# Nanobody swaps against a GIY-YIG domain-containing protein

The target was a GIY-YIG domain-containing protein from a Puniceicoccaceae bacterium.

Target sequence: MSSYSQSGTWSVYIIRCADSTLYTGISTNVTRRFEEHTSSSPRSAKYLRGRTPLELIYAKEIGTQSEATIEERRIKALTKAQKLNLVAELS

Starting nanobody, numbered sequentially along the chain: QVQLQESGGGLVQPGGSLRLSCTASESVISVLRMGWYRQISGKERELVARIIPVLDRIDYSDSVKGRFTITRDNTKNTVYLQMNSLKRGDTAVYYCNAFAIIGNKTEEIWGQGTQVTVSS

Computed backbone of the complex, before any changes:
């Protein structure tokens, strides 16, 4: 049940690392996921280890996991400038 | 629950100064955009100043450039608006505005407004 309870509303998020690189992920709980990344826990993404401090710069509710995965892939394909424009064009 | 706390408004003489502050609550994970709008009586709300930290960008309306300065204290999720050389035409309700990440999404948040009155 707990694994399927994560099939609720999925969000896409972007983290800016200390070296200014951008990491894109998806989660049903962005707050908890970000805390995992910042706390150096074993649950943190491998890419983010050693790139602290981290800054959460974008989050958006998407829908199903499948829909969020599609959006994650689209965002990963954007240039850094295009990703930052997602933040600038918030409305 | 109030997610933005504003302070610093009041009555001031023409040519005087005021500093407004606005602090996002602890429930805010990240502030993506923060700034000030104002509503002059009888007019629509207009941008005054805004900061977008990730882009190192600050926007000012033409009517306040050179007189107002927005700054940010990232450690407290706080922005300040230093208002110098105030004119009677700056009399308005000033509203703090933020786009912030709360929970799983970015939300637009407005303060309750603070009155600035420039009058002798």
């Amino acid at each position: 049940m707990s694994s399927y309870s994560q099939s609720g509303t999925w969000s896409v998020y972007i983290i800016r690392c200390a070296d200014s690189t951008l990491y894109t992920g998806i989660s049903t709980n962005v707050t908890r996921r970000f805390e995992e990344h910042t706390s150096s826990s074993p649950r943190s993404a491998k890419y983010l280890r050693g790139r602290t401090p981290l800054e959460l710069i974008y989050a958006k509710e998407i829908g199903t996991q499948s829909e969020a995965t599609i959006e994650e892939r689209r965002i990963k394909a954007l240039t850094k400038a295009q990703k930052l424009n997602l933040v600038a064009e918030l409305s | 629950q109030v997610q933005l706390q504003e302070s610093g408004g009041g009555l001031v003489q023409p040519g005087g100064s005021l500093r407004l502050s606005c602090t996002a609550s602890e429930s805010v994970i990240s502030v993506l955009r923060m700034g000030w709008y104002r509503q002059i009586s009888g007019k629509e709300r207009e941008l005054v100043a805004r900061i977008i930290p990730v882009l190192d960008r600050i926007d000012y309306s033409d009517s306040v450039k050179g007189r107002f300065t927005i700054t940010r204290d990232n450690t407290k999720n706080t922005v300040y608006l230093q208002m110098n050389s105030l004119k009677r035409g700056d009399t308005a309700v000033y509203y703090c505005n933020a786009f912030a990440i709360i929970g799983n999404k970015t939300e637009e948040i407005w303060g309750q407004g603070t009155q600035v009155t420039v009058s002798s």

All structures and binding effects described here were predicted by computation, and none was measured.

## CDR3 along the target strand

Round 1 swapped binder phenylalanine 99 to leucine and threonine 106 to valine. The phenylalanine had rested on target Leu90 and Ser91, while the threonine had touched Leu90 and hydrogen-bonded to the Ala59 backbone.

The pair was computed to be neutral, and the starting design remained the baseline. Leucine kept the same partners. Valine, lacking a hydroxyl, bonded to target Ala59 only through its main chain, suggesting that the hydroxyl was dispensable here.

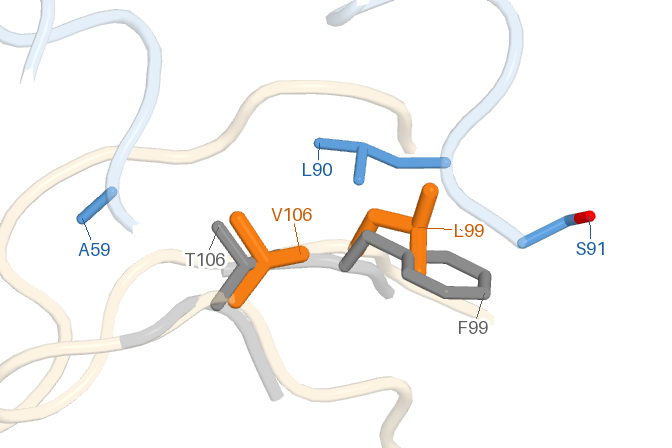
Threonine 106 to valine and phenylalanine 99 to leucine, with old side chains gray, new ones orange, and target Ala59, Leu90 and Ser91 blue. Dashes in these pictures mark polar contacts in a single prediction; some don't hold up in repeat predictions, and the text doesn't count them.

## The three loops between strand and C-terminus

Round 2 changed leucine 32 to asparagine, valine 54 to leucine and threonine 106 to serine. On the target, the leucine had touched Ile57 and Leu90, the valine Arg16, Ile57, Leu84 and Val87, and the threonine Ala59 and Leu90.

This variant outperformed in silico and became the baseline. In a shifted pose, binder Asn32 hydrogen-bonded to the target Ile57 backbone and met Val87 and Ala88. Binder Leu54 covered target Arg16, Ile57 and Leu84, the serine kept the Ala59 bonds, and binder Arg33 gained a salt bridge to target Glu89. The new polar contacts plausibly helped, though no swap was isolated.

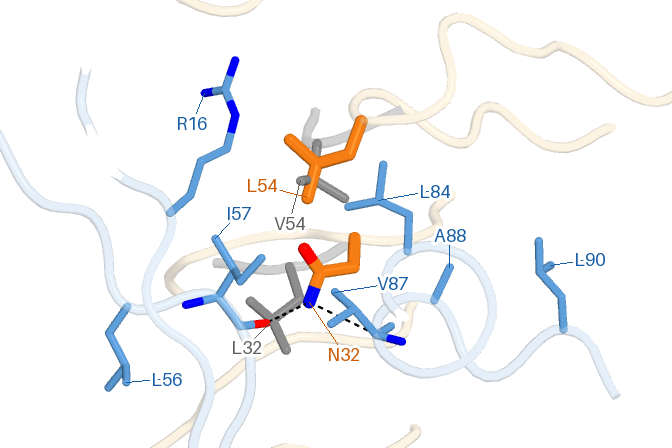
Valine 54 to leucine and leucine 32 to asparagine, beside target Arg16, Ile57 and Val87.

Round 3 tried serine 30 to glycine and phenylalanine 99 to serine. Binder Ser30 had hydrogen-bonded to the target Leu56 backbone, and the ring had lain against target Tyr58, Val87, Ala88 and Glu89.

The calculation disfavored the pair. Both smaller residues only grazed the target, so the lost bond and packing were likely costs.

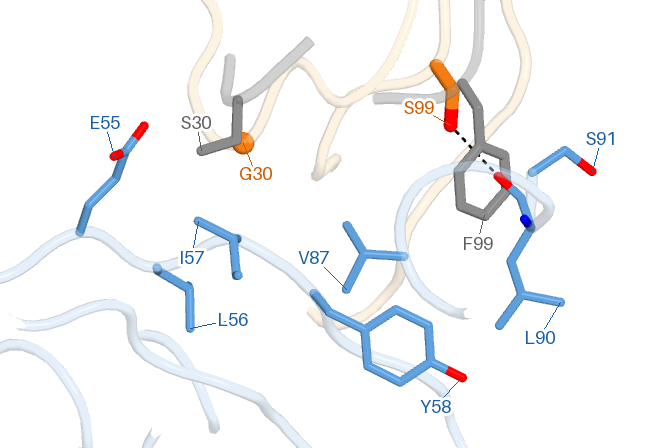
Phenylalanine 99 to serine and serine 30 to glycine, near target Leu56, Tyr58 and Val87.

Round 4 swapped serine 30 to phenylalanine, leucine 55 to phenylalanine and serine 106 to histidine. Their target partners had been Leu56, Leu84, and Tyr58 with Ala59, respectively.

The variant underperformed in silico. The rings found contacts, but the pose moved, position 106 lost its main-chain pairing, and binder Asn32 lost its bond to target Ile57. The added bulk may have displaced the loops.

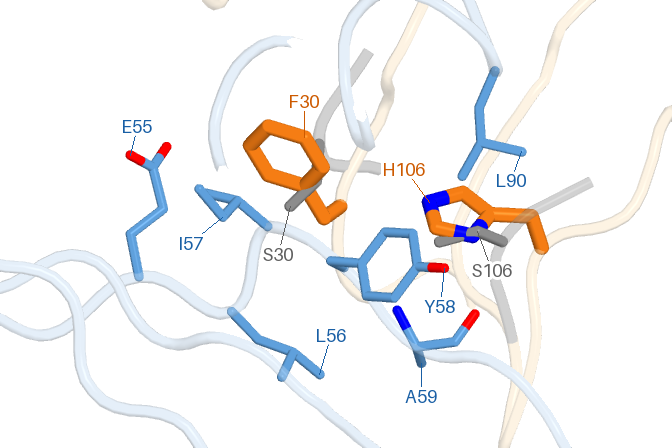
Serine 106 to histidine and serine 30 to phenylalanine, along target Glu55 through Ala59.

Round 5 changed arginine 57 to tryptophan and isoleucine 101 to valine in the binder. The arginine had hardly reached the target, while the isoleucine had covered target Leu56, Ile57 and Tyr58.

The calculation showed no clear preference, so the baseline stayed. Tryptophan reached target Leu90 and valine gave up Tyr58, changes that were probably minor or offsetting.

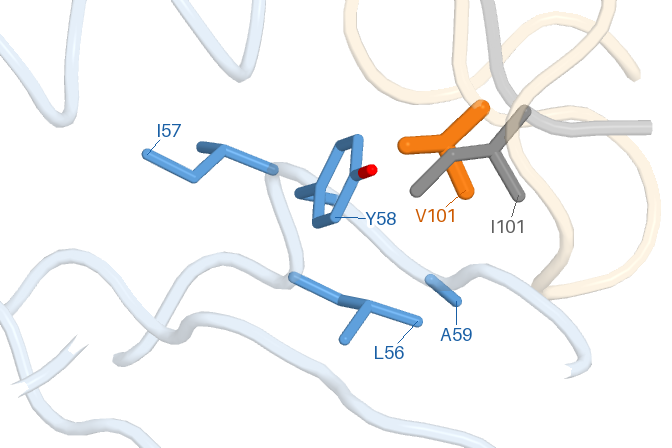
Isoleucine 101 to valine, against target Leu56, Ile57 and Tyr58.

Round 6 combined serine 30 to arginine, asparagine 32 to leucine, phenylalanine 99 to lysine and serine 106 to asparagine. The old polar residues had bonded to the target backbone at Leu56, Ile57 and Ala59, and the ring had spanned target Tyr58 and Val87 through Glu89.

The set was computed to be strongly unfavorable. Binder Arg30 paired with target Glu55 but sat near the similarly charged target Arg16. The bonds to target Leu56 and Ile57 and the salt bridge to Glu89 vanished, likely outweighing that gain.

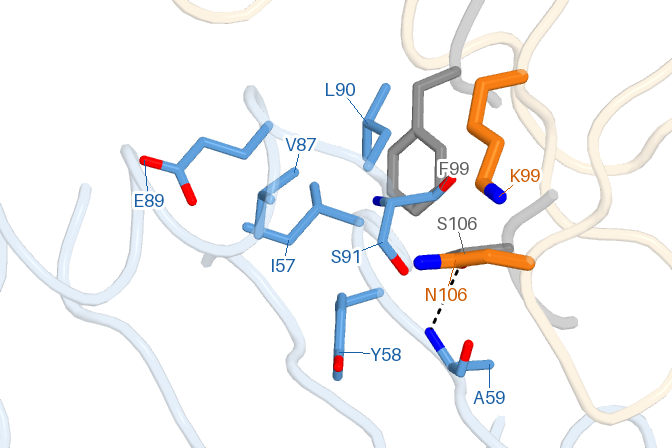
Serine 106 to asparagine and phenylalanine 99 to lysine, near target Ala59, Glu89 and Ser91.

Round 7 swapped arginine 33 to glutamate, leucine 54 to phenylalanine and serine 106 to lysine. On the target, the arginine had held Ala88 and Glu89, the leucine Arg16, Ile57 and Leu84, and the serine Tyr58 and Ala59.

It underperformed the baseline in silico. The pose shifted, phenylalanine moved onto target Val87 and Ala88, and lysine kept the main-chain pairing. Binder Glu33 had no stable partner, as might be expected of an acid replacing the counter-charge to target Glu89.

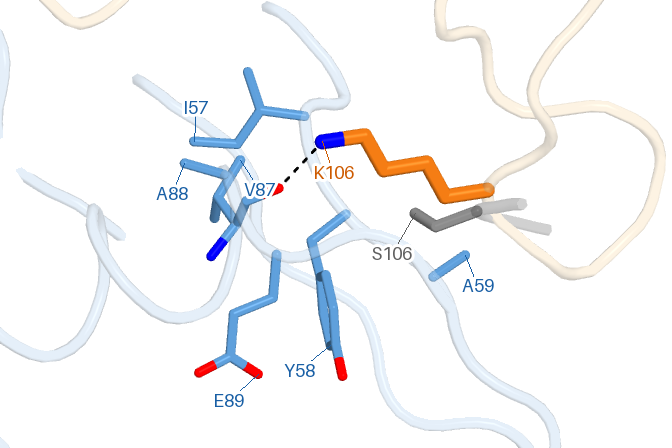
Serine 106 to lysine, with target Ala59, Val87 and Glu89.

Round 8 tried asparagine 32 to leucine, leucine 54 to alanine and phenylalanine 99 to lysine. The asparagine had bonded to target Ile57, the leucine had reached Leu84, and the ring had covered Val87 through Glu89.

The combination was disfavored by the calculation. Binder Leu32 and Lys99 settled on target Leu90 in an altered pose, while alanine fell short of target Leu84. Losing the Ile57 bond and the Glu89 salt bridge probably contributed.

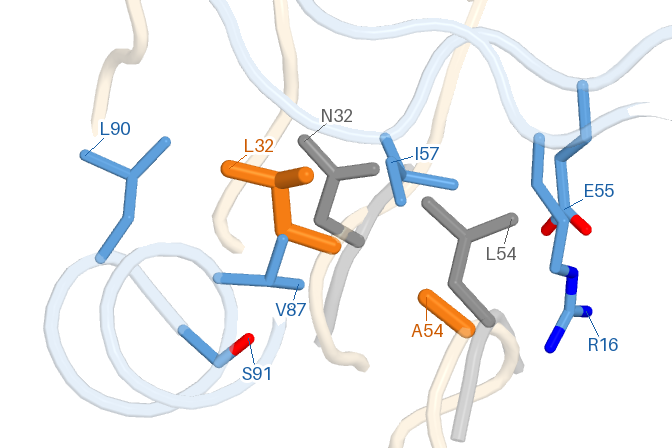
Leucine 54 to alanine and asparagine 32 to leucine near target Arg16, Ile57 and Leu90, with the old binder laid onto the new pose.

Round 9 repeated asparagine 32 to leucine and leucine 54 to alanine, now with phenylalanine 99 to arginine, starting from those same contacts.

This was also computed to be unfavorable. Binder Arg99 merely brushed target Leu90, and the shifted pose again separated binder Arg33 from its salt-bridge partner, suggesting a shared cause.

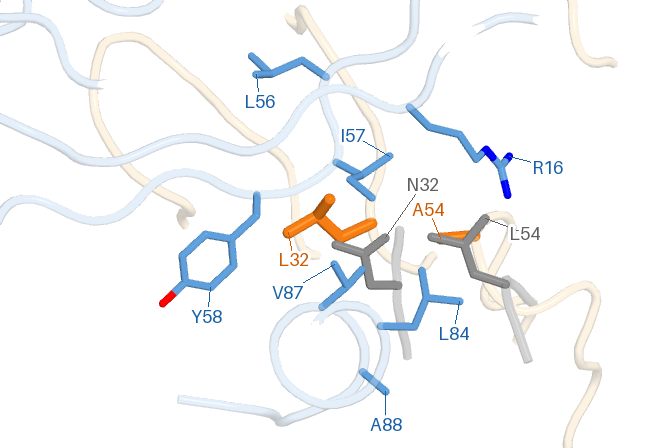
Leucine 54 to alanine and asparagine 32 to leucine, beside target Arg16, Ile57 and Leu84.

Round 10 changed serine 30 to lysine, leucine 55 to tyrosine, phenylalanine 99 to leucine and isoleucine 101 to proline. Their target partners had included Leu56, Leu84, Val87 and Ile57, respectively.

In silico, the variant underperformed. Lysine formed a salt bridge with target Glu55, tyrosine bonded to Ala81 and Asn85, and proline retained the strand contacts. These apparently did not repay the lost Leu56 backbone bond, the broken Glu89 salt bridge and the thinner packing at binder position 99.

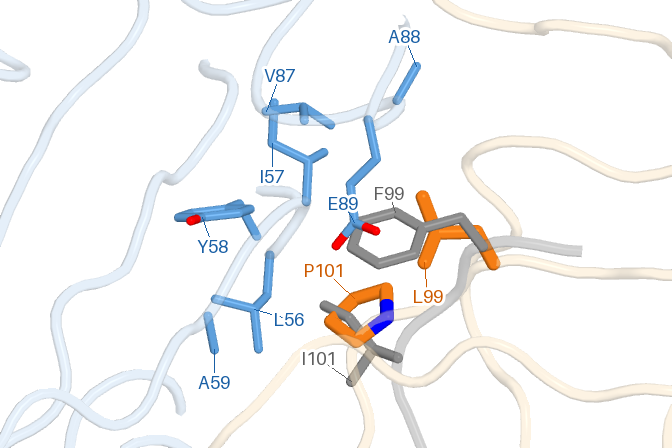
Isoleucine 101 to proline and phenylalanine 99 to leucine, near target Ile57, Tyr58 and Glu89.

Round 11 paired asparagine 32 to leucine with phenylalanine 99 to arginine. Both old residues had touched target Val87 and Ala88, and the asparagine had bonded to Ile57.

The calculation disfavored the pair. The new arginine went to target Leu90, the pose moved, and the Ile57 bond and Glu89 salt bridge disappeared. Because binder Leu54 was intact, shortening it was not necessary for this pattern, which pointed toward the missing asparagine without isolating it.

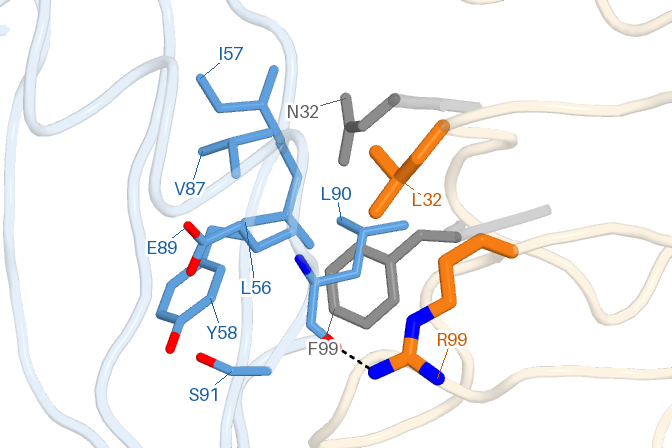
Phenylalanine 99 to arginine and asparagine 32 to leucine, with target Ile57, Glu89 and Leu90.

## CDR2 and CDR3 around the hydrophobic patch

Round 12 swapped isoleucine 52 to threonine and isoleucine 101 to glutamine. The former had leaned on target Leu90, the latter on Leu56 through Tyr58.

The variant underperformed by a wide margin in silico. No reliable complex was predicted, so contacts could not explain the result, although polar groups would plausibly suit these greasy surfaces poorly.

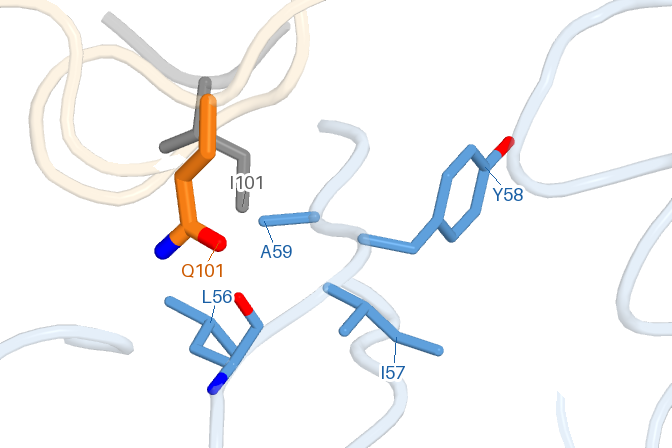
Isoleucine 101 to glutamine near target Leu56 through Ala59, with the variant laid onto the earlier pose.

Round 13 changed leucine 55 to lysine and lysine 105 to arginine. The leucine had touched target Leu84, while the old lysine had only skimmed Ala59 and Glu61.

Favored by the calculation, this became the baseline. Binder Lys55 kept target Leu84 and added a hydrogen bond to Asn85, fitting its hydrocarbon stem and polar tip. Binder Arg105 formed a salt bridge with target Glu61. Either addition could have explained the gain.

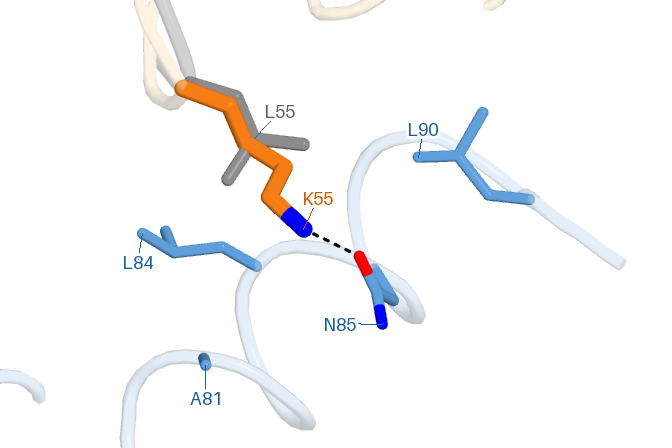
Leucine 55 to lysine, beside target Leu84 and Asn85.

Round 14 tried arginine 50 to asparagine and serine 106 to aspartate. The arginine had scarcely met target Leu90, whereas the serine had touched Tyr58 and bonded to Ala59.

The pair was computed to be highly unfavorable, and the binder could not be placed with confidence. Aspartate cannot normally donate a side-chain hydrogen bond and may have been repelled by backbone oxygen, but the arginine might also have supported the binder's loops.

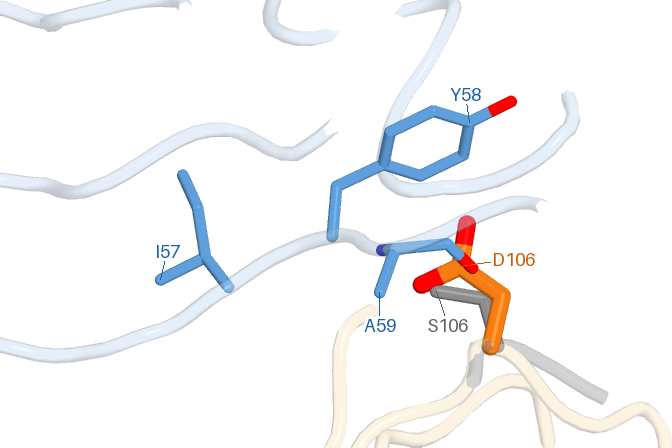
Serine 106 to aspartate near target Tyr58 and Ala59, with the variant laid onto the earlier pose.

## CDR3 and CDR1 near target Leu56 and Glu89

Round 15 combined phenylalanine 99 to arginine, isoleucine 101 to valine, asparagine 104 to phenylalanine and glutamate 108 to asparagine. The ring had covered target Val87 through Glu89, and the isoleucine Leu56 through Tyr58. The asparagine had made only glancing contact, and the glutamate had sat near the like charge of target Glu89.

The variant outperformed in silico and became the baseline. Binder Phe104 nestled against target Val30, Thr31, Phe34 and Leu56, and valine retained Leu56 and Ile57. Target Glu89 gained a salt bridge from binder Arg99 and a hydrogen bond from binder Asn108. Added packing and better charge matching were likely reasons, though inseparable here. Unlike the earlier Arg99 variants, this binder kept Asn32 and lacked Glu108.

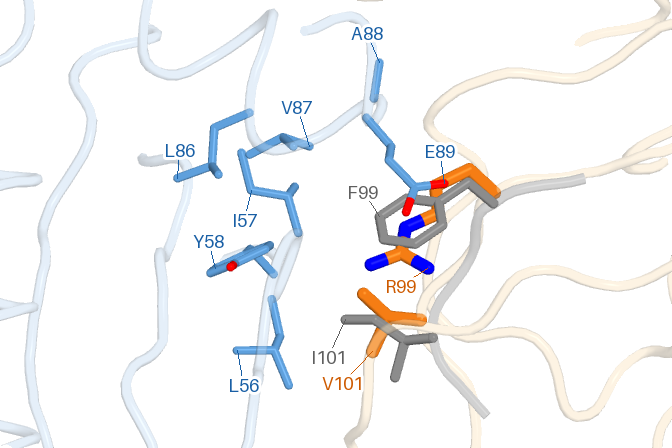
Phenylalanine 99 to arginine and isoleucine 101 to valine, with target Leu56, Ile57 and Glu89.

Round 16 swapped serine 30 to aspartate and arginine 33 to glutamine. The serine had touched target Glu55 and bonded to Leu56, while the arginine had held Ala88 and Glu89.

The calculation strongly disfavored the pair and gave no dependable pose. Placing an acid beside target Glu55 while removing a salt bridge to Glu89 was a plausible cause.

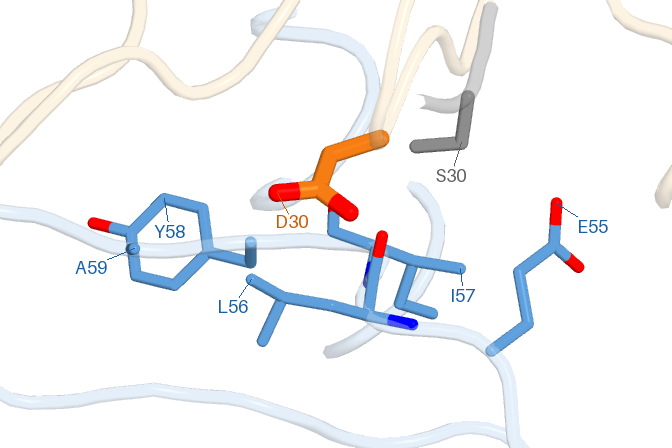
Serine 30 to aspartate near target Glu55 and Leu56, with the variant laid onto the earlier pose.

## The whole interface

The best design came from round 15 and also carried the swaps of rounds 2 and 13. It far outperformed the start in silico, with a confidently predicted interface.

Final sequence: QVQLQESGGGLVQPGGSLRLSCTASESVISVNRMGWYRQISGKERELVARIIPLKDRIDYSDSVKGRFTITRDNTKNTVYLQMNSLKRGDTAVYYCNARAVIGFRSENIWGQGTQVTVSS

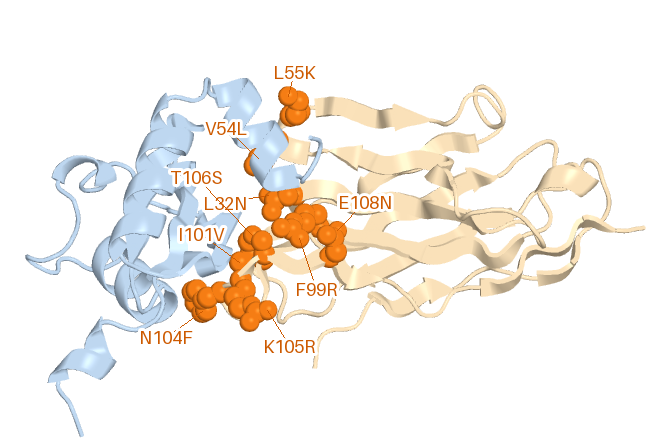
The final complex, with the target pale blue, the binder pale orange, and side chains differing from the start as orange spheres.

The predictions favored compact hydrogen-bonding residues along the target strand: binder Ser30, Asn32 and Ser106 met the backbones of target Leu56, Ile57 and Ala59. Around them, the preferred binder had hydrophobic side chains at 52, 54 and 101, an aromatic ring at 104, and a long, polar-tipped residue at 55. Target Glu89 was best matched by binder Arg33 and Arg99 with a neutral Asn108.

The calculations disfavored combinations that put acids at binder positions 30, 33 or 106, polar residues at 52 and 101, bulky residues at 30, or leucine back at 32. Because every round changed several residues, these preferences applied to combinations and remained inferences for any single position.